# Side-chain requirements for a nanobody against an arabinanase C-terminal domain protein

The site posed a problem of mixed chemistry: exposed hydrophobic side chains, lying mostly on β-strands, sat beside charged and polar groups. A binder had to cover the greasy surface without stripping water from polar neighbours that it could not pair with. The target was an extracellular endo-alpha-(1->5)-L-arabinanase C-terminal domain-containing protein from Bacteroidota, possibly represented here by a single domain, and the binder was a 121-residue nanobody (VHH).

Target sequence: MKLFITLLLCGFGLISNAQTSKELIGKWKLVKETKDGVVTTPTDVYQVFMEDGIFQGINGSNSRKGKWKLSDDNKELTIKISIISIKFSVDYFDAKKRTISSDKTGKLEYVKVE

Starting nanobody sequence: QWQLVESGGGLVQAGGSLRLSCTASGRSESFNMMGWYRQTAGNEREWVAFINSGGSTAYADSVKGRFTISRDNAKNTVYLQMNSLKPEDTAVYYCARIELGISSWQERTYWGQGTPVTVSS

Modelled complex:
């Protein structure tokens, strides 16, 4: 059982793009925003990543469909809604938690729910 | 917070051309696009064309090949070149700026005053 704990700490950059892209598939709840030193805890806000680069952003009953792409080095996430292209730095990623950031949004922290 | 001023509307014969201009004032850096809608009496505003800050464009099917949207970043101005105009292009044309909140997934739209375009047959 000790080997499973050690393997869960696999280093950033040792995980293939295909493995990270597969683990990104699913529904992620936004649990924390940090912008300009201000912390908020939104409710009912999600990012959904699907096969074939399909994306859905959700806020309560509202949703936006788009496309997603993860860079080959897993450090940049691009989401495109209509003609708006949105780029995030990937600051942290594992199978259950992820953190992204941009100059416009600040730091966004997600937990996987599906 | 954004002021949008349109110009360039008027009366033109079918088959003619007009160039609309929209000058924006404001300095917010946001994920956004600017573009044009049009409205006829008794109807909702209809989307016409958009352009993002990087120059990527999108058009409604009804205007593809006839209308071209462009921008001059130094002048904060967006243009709509309307060629091969038809009577069904008659409308009030509105400049719009659409901002998209990424954490909220909410849109906020800022509108200009509108510029009338009449295409006579």
């Amino acid at each position: 059982m000790k080997l499973f704990i050690t393997l869960l700490l696999c280093g950033f950059g040792l995980i293939s793009n295909a493995q990270t892209s597969k683990e990104l598939i699913g529904k992620w709840k936004l649990v924390k925003e940090t912008k300009d030193g201000v912390v908020t805890t939104p409710t009912d806000v999600y990012q959904v990543f699907m096969e074939d680069g399909i994306f859905q952003g959700i806020n309560g009953s509202n949703s936006r469909k788009g496309k997603w792409k993860l860079s080959d080095d897993n450090k940049e996430l691009t989401i495109k809604i209509s003609i708006i292209s949105i780029k995030f730095s990937v600051d942290y990623f594992d199978a259950k938690k992820r953190t992204i950031s941009s100059d416009k949004t600040g730091k966004l922290e997600y937990v996987k729910v599906e | 917070q954004w002021q949008l001023v349109e110009s360039g509307g008027g009366l033109v014969q079918a088959g003619g051309s007009l160039r609309l201009s929209c000058t924006a004032s404001g300095r917010s850096e946001s994920f956004n696009m600017m573009g044009w809608y049009r409205q006829t009496a008794g109807n909702e505003r209809e989307w016409v064309a958009f352009i993002n800050s990087g120059g990527s464009t999108a058009y409604a099917d009804s205007v593809k090949g006839r209308f071209t949207i462009s921008r001059d970043n130094a002048k904060n101005t967006v243009y709509l070149q309307m060629n091969s105009l038809k009577p069904e292009d008659t409308a009030v044309y509105y400049c719009a700026r659409i901002e998209l909140g990424i954490s909220s997934w909410q849109e906020r739209t800022y509108w200009g005053q509108g510029t009338p375009v009449t295409v006579s047959s």

All structures and binding outcomes described here were computed rather than measured. Numbering runs sequentially along each chain and follows no antibody scheme. Every mutation was in the nanobody, whose binding loops are called CDR1, CDR2 and CDR3. Each design was compared with the parent sequence, meaning the best-ranked sequence up to that point.

## 1. Serine 104 to asparagine and tryptophan 105 to alanine

Both mutations fell in CDR3. The backbone of Ser104 hydrogen-bonded to target Asn59, while Trp105 hydrogen-bonded to the backbone of target Tyr46 and lay against target Gln47, Phe55, Gly57, Ile58, Arg64 and Ile81.

Predicted affinity fell, and the nanobody could no longer be placed reliably on the target. Loss of the broad indole ring was a plausible cause, although the two mutations were not separated.

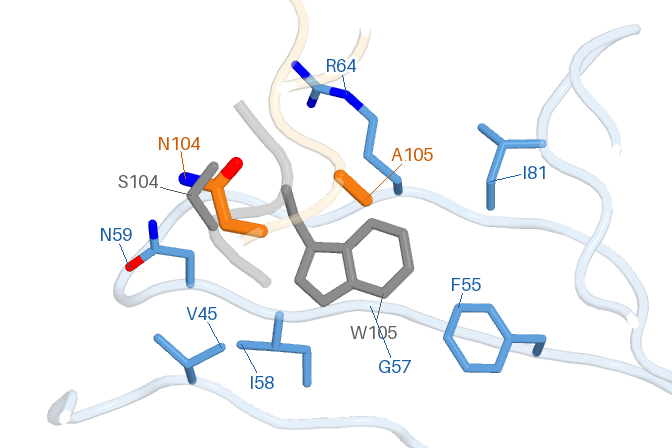
Tryptophan 105 to alanine and serine 104 to asparagine, overlaid on the parent pose near target Phe55, Asn59 and Arg64, with old side chains gray, new ones orange and target residues blue. In every panel, a dashed line is a polar contact in that particular model; only those that persist from model to model count as bonds in the text.

## 2. Serine 103 to glycine and tryptophan 105 to alanine

This design paired the same truncation of Trp105 with removal of the Ser103 hydroxyl, a hydrogen-bond partner of target Glu33.

The predicted effect was negative, and no dependable bound structure emerged. Alanine probably left the tryptophan's site unfilled, while glycine may also have loosened the loop.

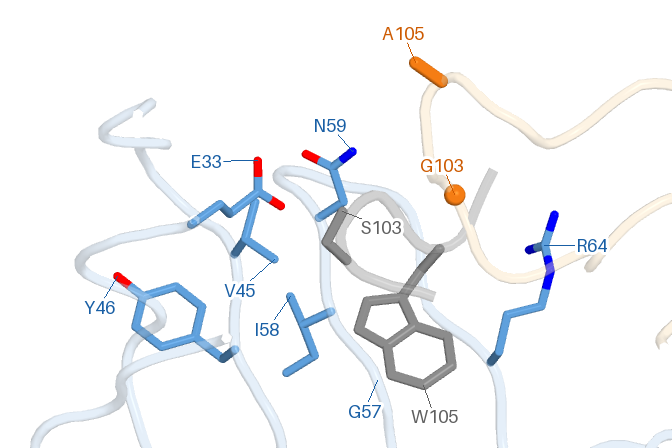
Tryptophan 105 to alanine and serine 103 to glycine, overlaid on the parent pose near target Glu33, Tyr46 and Arg64.

## 3. Tryptophan 105 to glutamate

Here Trp105 alone was replaced, exchanging the ring that covered target Phe55, Gly57 and Ile58 for a carboxylate.

The mutation was predicted to weaken binding, and the binding geometry again became uncertain. A change at this position was therefore sufficient to do harm, presumably because a charged, flexible chain could not substitute for a large, mostly nonpolar surface.

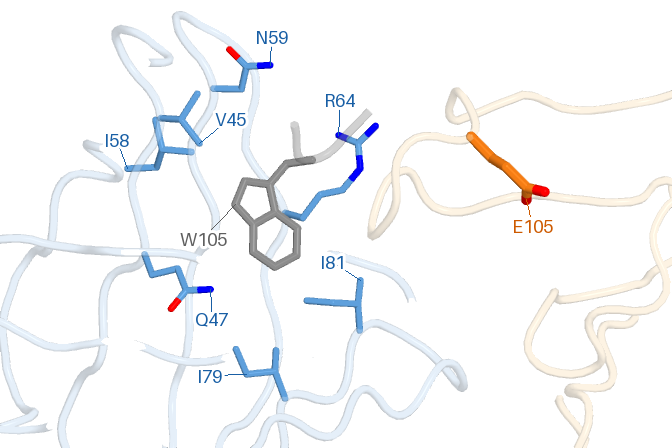
Tryptophan 105 to glutamate, overlaid on the parent pose among target Gln47, Ile58, Arg64 and Ile81.

## 4. Serine 30 to phenylalanine

Ser30, in CDR1, made only glancing contact with target Lys104.

With phenylalanine in its place, predicted affinity was essentially unchanged, and the parent sequence was retained. The ring engaged Lys104 no more than serine had, suggesting that added hydrophobic area was of little use at the rim of the interface.

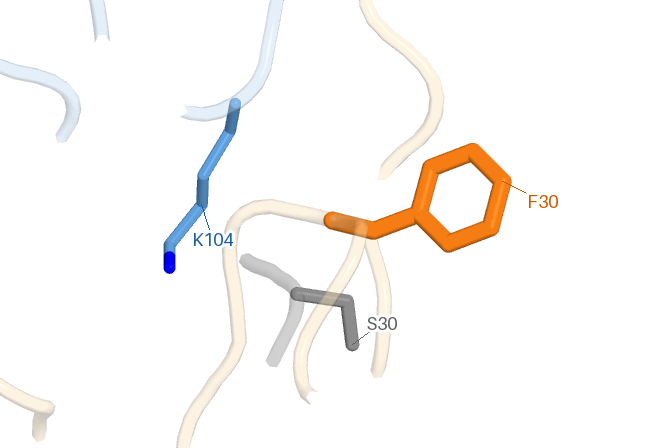
Serine 30 to phenylalanine, beside target Lys104.

## 5. Asparagine 52 to serine

In CDR2, Asn52 formed a hydrogen bond with the backbone of Ile83, a loop residue of the target.

Predicted affinity rose with serine, and this design became the parent sequence. Ser52 rested against Ile83 without the hydrogen bond, and binder Phe31 gained contact with target Ile84. A smaller side chain may have let the target loop settle closer, outweighing the lost bond.

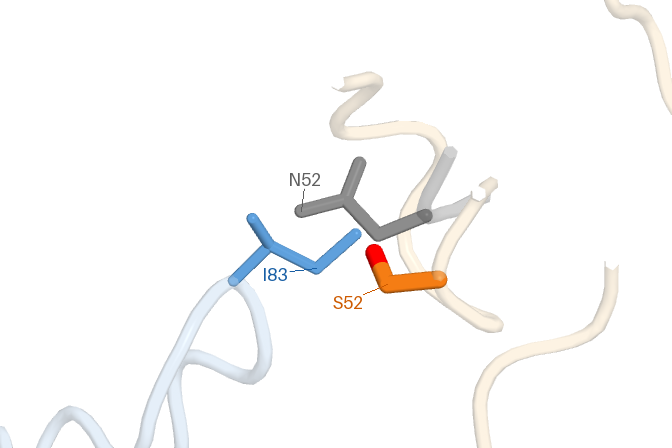
Asparagine 52 to serine, beside target Ile83.

## 6. Serine 52 to methionine and serine 56 to leucine

Two CDR2 serines were exchanged for larger hydrophobic residues. Ser52 lay against target Ile83, which Ser56 only grazed.

The pair was predicted to weaken binding greatly, and the complex could not be modelled with confidence. Although both new residues were chemically compatible with isoleucine, there may have been too little room for one or both.

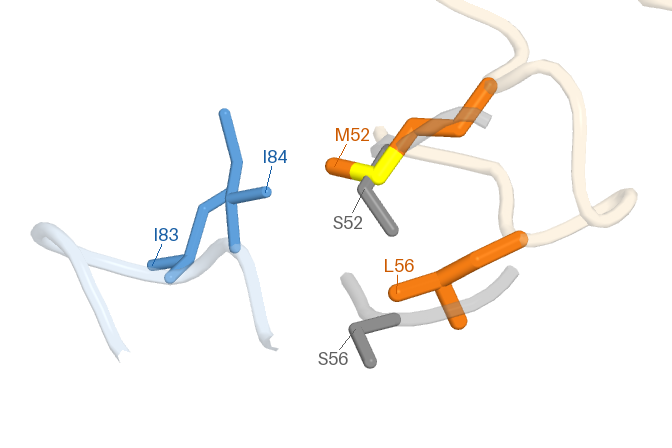
Serine 52 to methionine and serine 56 to leucine, near target Ile83 and Ile84.

## 7. Glutamate 107 to tyrosine

Glu107 of CDR3 had formed a salt bridge with target Arg64 in the starting model, but in the current parent sequence it scarcely reached that residue.

The predicted effect was positive, and tyrosine was carried forward. Tyr107 lay against Arg64, and binder Trp105 gained a backbone hydrogen bond to the same arginine. Aromatic rings associate well with the flat, cationic guanidinium group, which probably made tyrosine a better partner than a loosely engaged carboxylate.

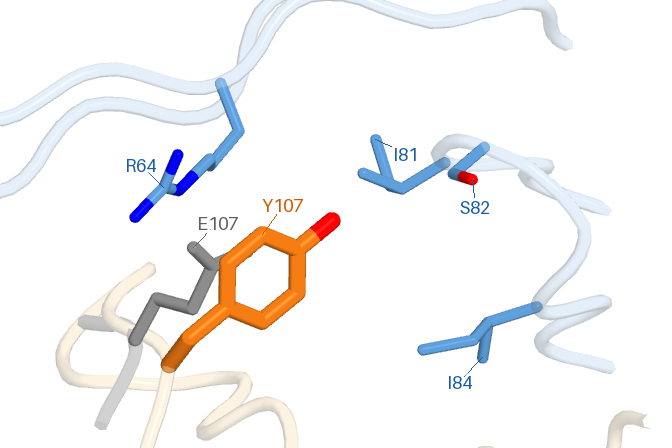
Glutamate 107 to tyrosine, with target Arg64, Ile81, Ser82 and Ile84.

## 8. Asparagine 32 to phenylalanine and serine 103 to lysine

Asn32 in CDR1 brushed target Ile84, and Ser103 in CDR3 hydrogen-bonded to target Glu33.

Together the mutations were predicted to strengthen binding, and both entered the parent sequence. Phe32 remained marginal, whereas Lys103 lay along target Leu30 and Glu33, formed a salt bridge with Glu33 and made a backbone hydrogen bond to target Asn59, which binder Ser104 gave up. Binder Phe31 and Phe50 also gained contact with target Thr105 and Ile83, respectively. The long, positively charged lysine offered a plausible explanation, but neither mutation was tested alone.

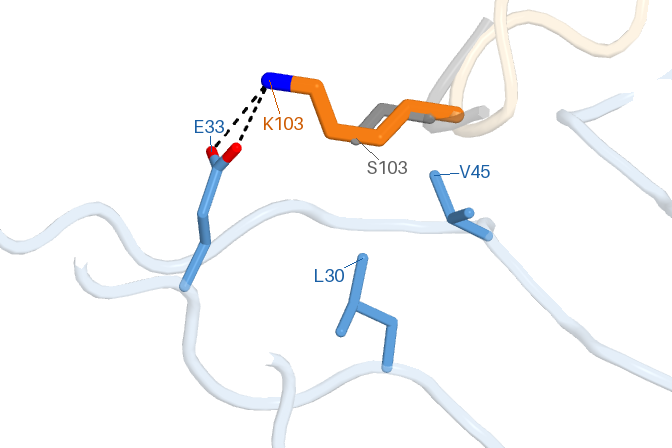
Serine 103 to lysine, with target Leu30, Glu33 and Val45.

## 9. Glutamate 29 to threonine and phenylalanine 50 to valine

Glu29 of CDR1 sat at the fringe of target Asp103 and Lys104, while Phe50 of CDR2 pressed against target Ile83.

Predicted affinity fell sharply, leaving no trustworthy model of the complex. Valine may have been too short to cover Ile83, although losing a negative charge near Lys104 could also have contributed.

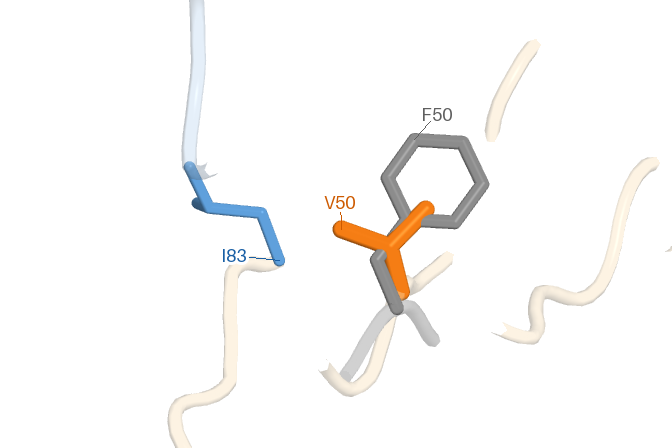
Phenylalanine 50 to valine, beside target Ile83.

## 10. Tyrosine 107 to aspartate

The Tyr107 ring, which rested on target Arg64, was replaced by a short acidic side chain.

The predicted effect was strongly negative. Asp107 still touched Arg64 and even formed a salt bridge with it, but binder Trp105 lost its backbone hydrogen bond to that arginine. As with glutamate, opposite charge appeared to be worth less than an aromatic face, perhaps because a carboxylate is costly to remove from water.

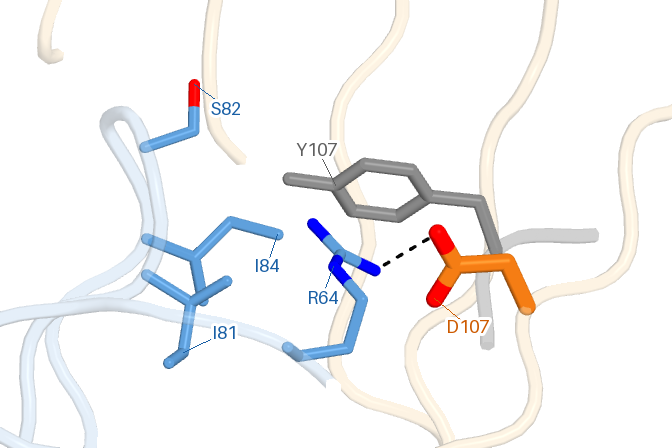
Tyrosine 107 to aspartate, with target Arg64, Ile81 and Ile84.

## 11. Tyrosine 107 to methionine

The same ring beside target Arg64 was next exchanged for a flexible, nonpolar chain.

Predicted affinity fell, though less than with aspartate. Met107 contacted both Arg64 and target Ile81, so hydrophobic contact may have replaced part of the tyrosine's contribution without matching a flat ring against the guanidinium group.

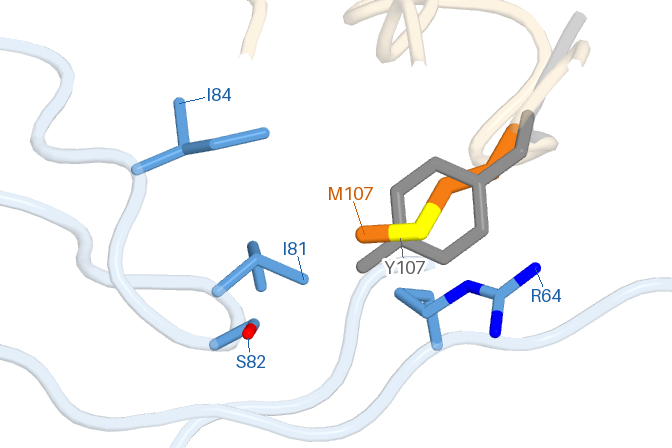
Tyrosine 107 to methionine, with target Arg64, Ile81 and Ile84.

## 12. Serine 30 to glutamate and tyrosine 107 to histidine

Before these mutations, Ser30 lay just within reach of target Lys104, and Tyr107 covered target Arg64.

The design was predicted to weaken binding substantially. His107 kept the arginine contact, and Glu30 stayed peripheral. Elsewhere, binder Phe31 traded target Thr105 for Ile84, binder Lys103 lost target Leu30, and binder Ser52 gained a hydrogen bond to the backbone of target Ile83. The smaller, more polar histidine may have been a poor substitute for tyrosine, but an effect of Glu30 could not be excluded.

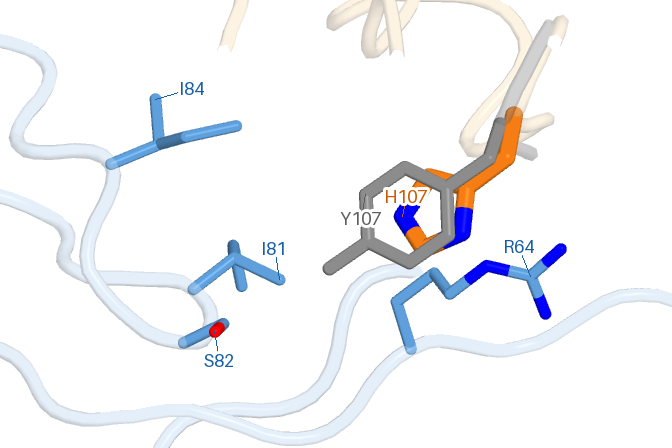
Tyrosine 107 to histidine, with target Arg64, Ile81 and Ile84.

## 13. Glutamate 29 to glutamine and serine 104 to asparagine

Both original residues made only light contact, Glu29 with target Asp103 and Lys104, and Ser104 with target Asn59 and Asn62.

Predicted affinity fell steeply, and no reliable binding orientation was obtained. The parent contacts did not explain so large a loss. The charge at position 29 or the fit of a small residue within the CDR3 loop may have mattered.

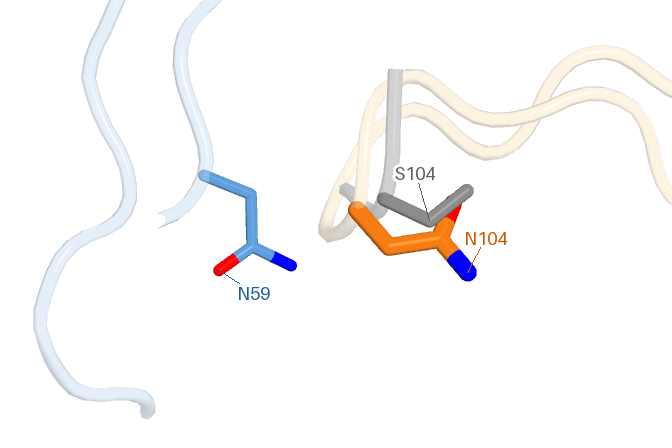
Serine 104 to asparagine, beside target Asn59.

## 14. Serine 104 to asparagine and tryptophan 105 to glycine

Ser104 skirted target Asn59 and Asn62. Trp105 now lay across target Phe55, Gly57, Ile58 and Arg64, with a backbone hydrogen bond to the arginine.

A large negative effect was predicted, and the nanobody's position became uncertain. Complete removal of the indole was a likely contributor, consistent with the earlier replacements of Trp105, although Asn104 may have shared responsibility.

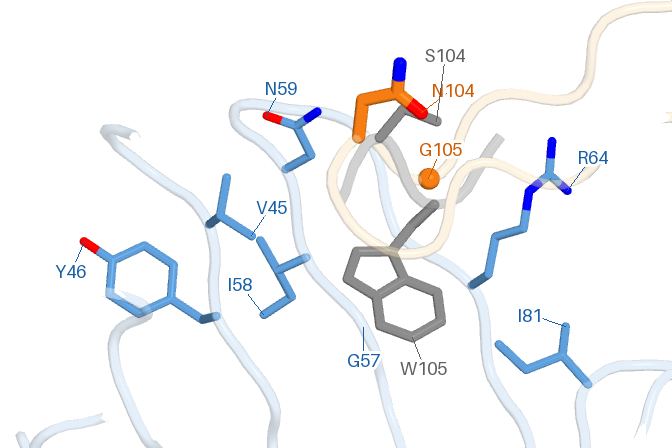
Tryptophan 105 to glycine and serine 104 to asparagine, near target Gly57, Ile58, Asn59 and Arg64.

## 15. Phenylalanine 31 to tyrosine and leucine 100 to isoleucine

Phe31 in CDR1 sat against target Ile86, Lys104 and Thr105, and Leu100 in CDR3 against target Ile81 and Ile84.

Predicted affinity rose, and both mutations were carried forward. Tyr31 preserved the ring contacts and added a hydrogen bond to target Ser102. Ile100 kept both isoleucines and also reached target Arg64, while binder Tyr107 gained contact with target Ile81. These conservative changes probably refined the fit while preserving the hydrophobic surface, though their separate contributions were unknown.

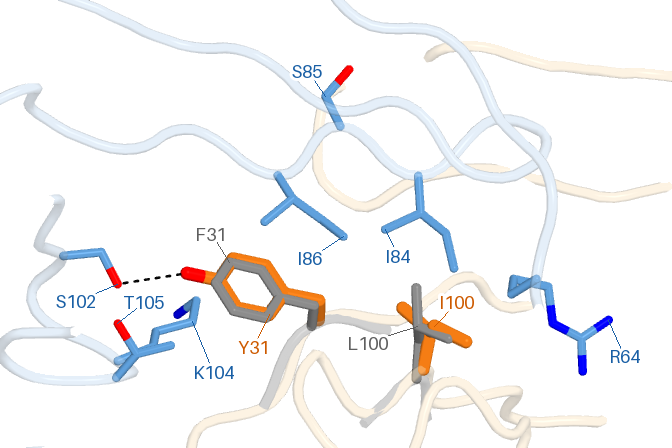
Phenylalanine 31 to tyrosine and leucine 100 to isoleucine, with target Arg64, Ile84, Ile86, Ser102 and Lys104.

## 16. Serine 30 to glutamine

Ser30, still at the edge of target Lys104, was lengthened to a neutral amide.

The predicted effect was negligible, so serine was kept. Gln30 remained just as peripheral, and binder Tyr31 lost contact with target Thr105 at no evident cost. As with phenylalanine, the position appeared tolerant of a larger uncharged residue.

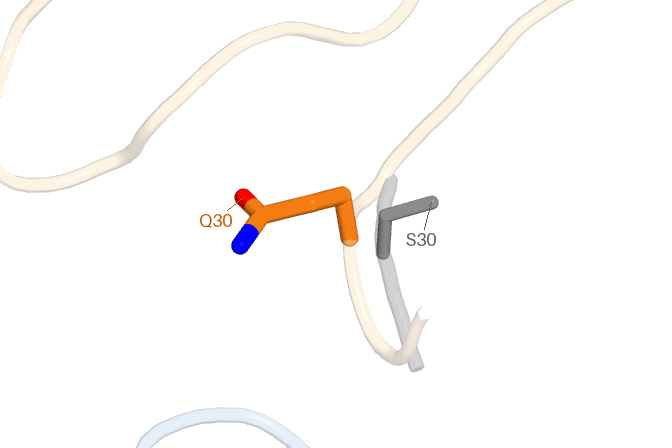
Serine 30 to glutamine, with no target residue close enough to be drawn.

## 17. Tyrosine 31 to glutamine

Tyr31 set its ring against target Ile86, Lys104 and Thr105 and hydrogen-bonded to target Ser102.

Glutamine was predicted to weaken binding severely, and no well-defined complex resulted. Because glutamine can also form hydrogen bonds, the loss suggested that the ring was important, both as a contact surface and as a rigid support for the hydroxyl.

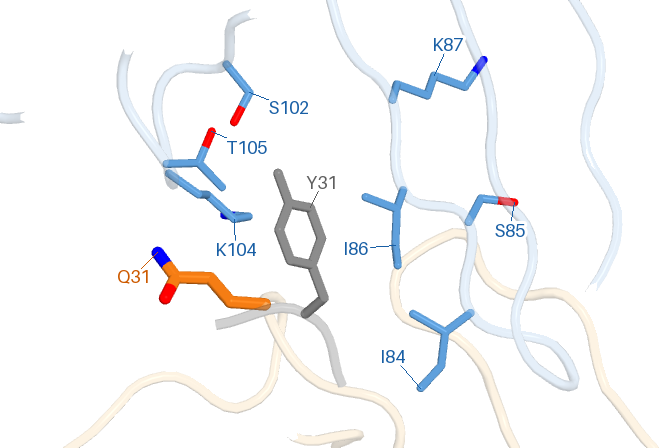
Tyrosine 31 to glutamine, overlaid on the parent pose near target Ile86, Ser102, Lys104 and Thr105.

## 18. Serine 52 to glutamine

The short Ser52 side chain, adjoining target Ile83, was replaced by a longer polar one.

Predicted affinity fell markedly. Gln52 nevertheless touched target Ile83 and Ile84 and hydrogen-bonded to the backbone of target Ser85. Binder Gln106 also gained a hydrogen bond to target Asn62, while binder Tyr31 lost target Thr105. These contacts did not account for the decline, but crowding would fit the earlier advantage of serine over asparagine.

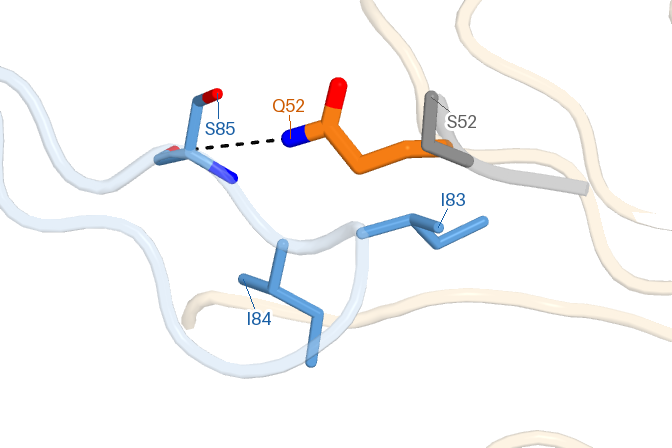
Serine 52 to glutamine, with target Ile83, Ile84 and Ser85.

## 19. Tyrosine 31 to serine and serine 52 to tyrosine

This design swapped two side chains, removing the ring that faced target Ile86, Ser102, Lys104 and Thr105 and placing one where Ser52 met target Ile83.

The predicted effect was heavily negative, and the bound arrangement could not be established. Both mutations probably contributed, since ring loss at position 31 and enlargement at position 52 had each been unfavorable alone.

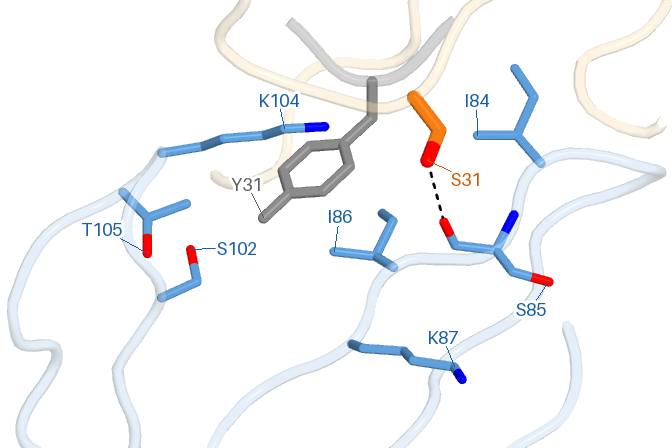
Tyrosine 31 to serine, near target Ile86, Ser102, Lys104 and Thr105.

## The best-ranked sequence

Design 15 ranked highest, with a confidently modelled interface and a predicted affinity far above that of the starting nanobody. It carried phenylalanine 31 to tyrosine, asparagine 32 to phenylalanine, asparagine 52 to serine, leucine 100 to isoleucine, serine 103 to lysine and glutamate 107 to tyrosine.

Final nanobody sequence: QWQLVESGGGLVQAGGSLRLSCTASGRSESYFMMGWYRQTAGNEREWVAFISSGGSTAYADSVKGRFTISRDNAKNTVYLQMNSLKPEDTAVYYCARIEIGIKSWQYRTYWGQGTPVTVSS

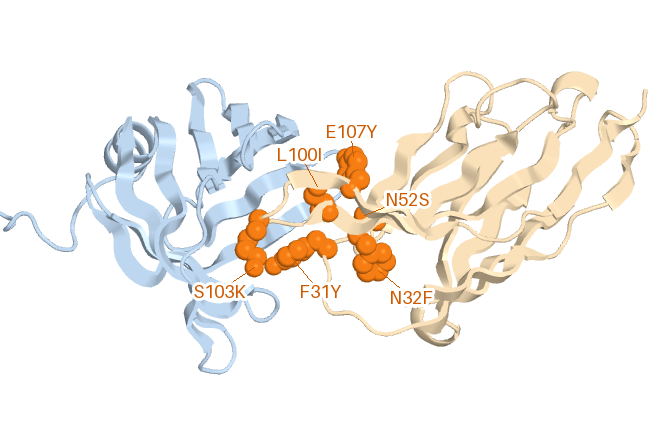
The whole final complex, with the target pale blue, the nanobody pale orange and side chains that differ from the start as orange spheres.

## What this target wants from a binder

The predictions favored an interface built on aromatic side chains: binder Trp105 across target Phe55, Gly57 and Ile58, binder Tyr107 against target Arg64, and binder Tyr31 on target Ile86 with its hydroxyl reaching target Ser102. Binder Met33, Phe50, Ile100 and Ile102 supplied nonpolar cover for the target's isoleucines between positions 81 and 86. A small residue was preferred at binder position 52, and the best models paired binder Lys103 with target Glu33.

The predictions argued against removing the rings at binder positions 31 and 105, enlarging position 52, or placing an acid at 107 merely to pair with arginine. Larger uncharged residues at position 30 brought nothing. Mutations at positions 29, 50, 56 and 104 appeared only in unfavorable pairs, so they warranted caution without being individually implicated. Overall, predicted binding favored side chains of suitable size and shape, and an added hydrogen bond or salt bridge did not guarantee a gain.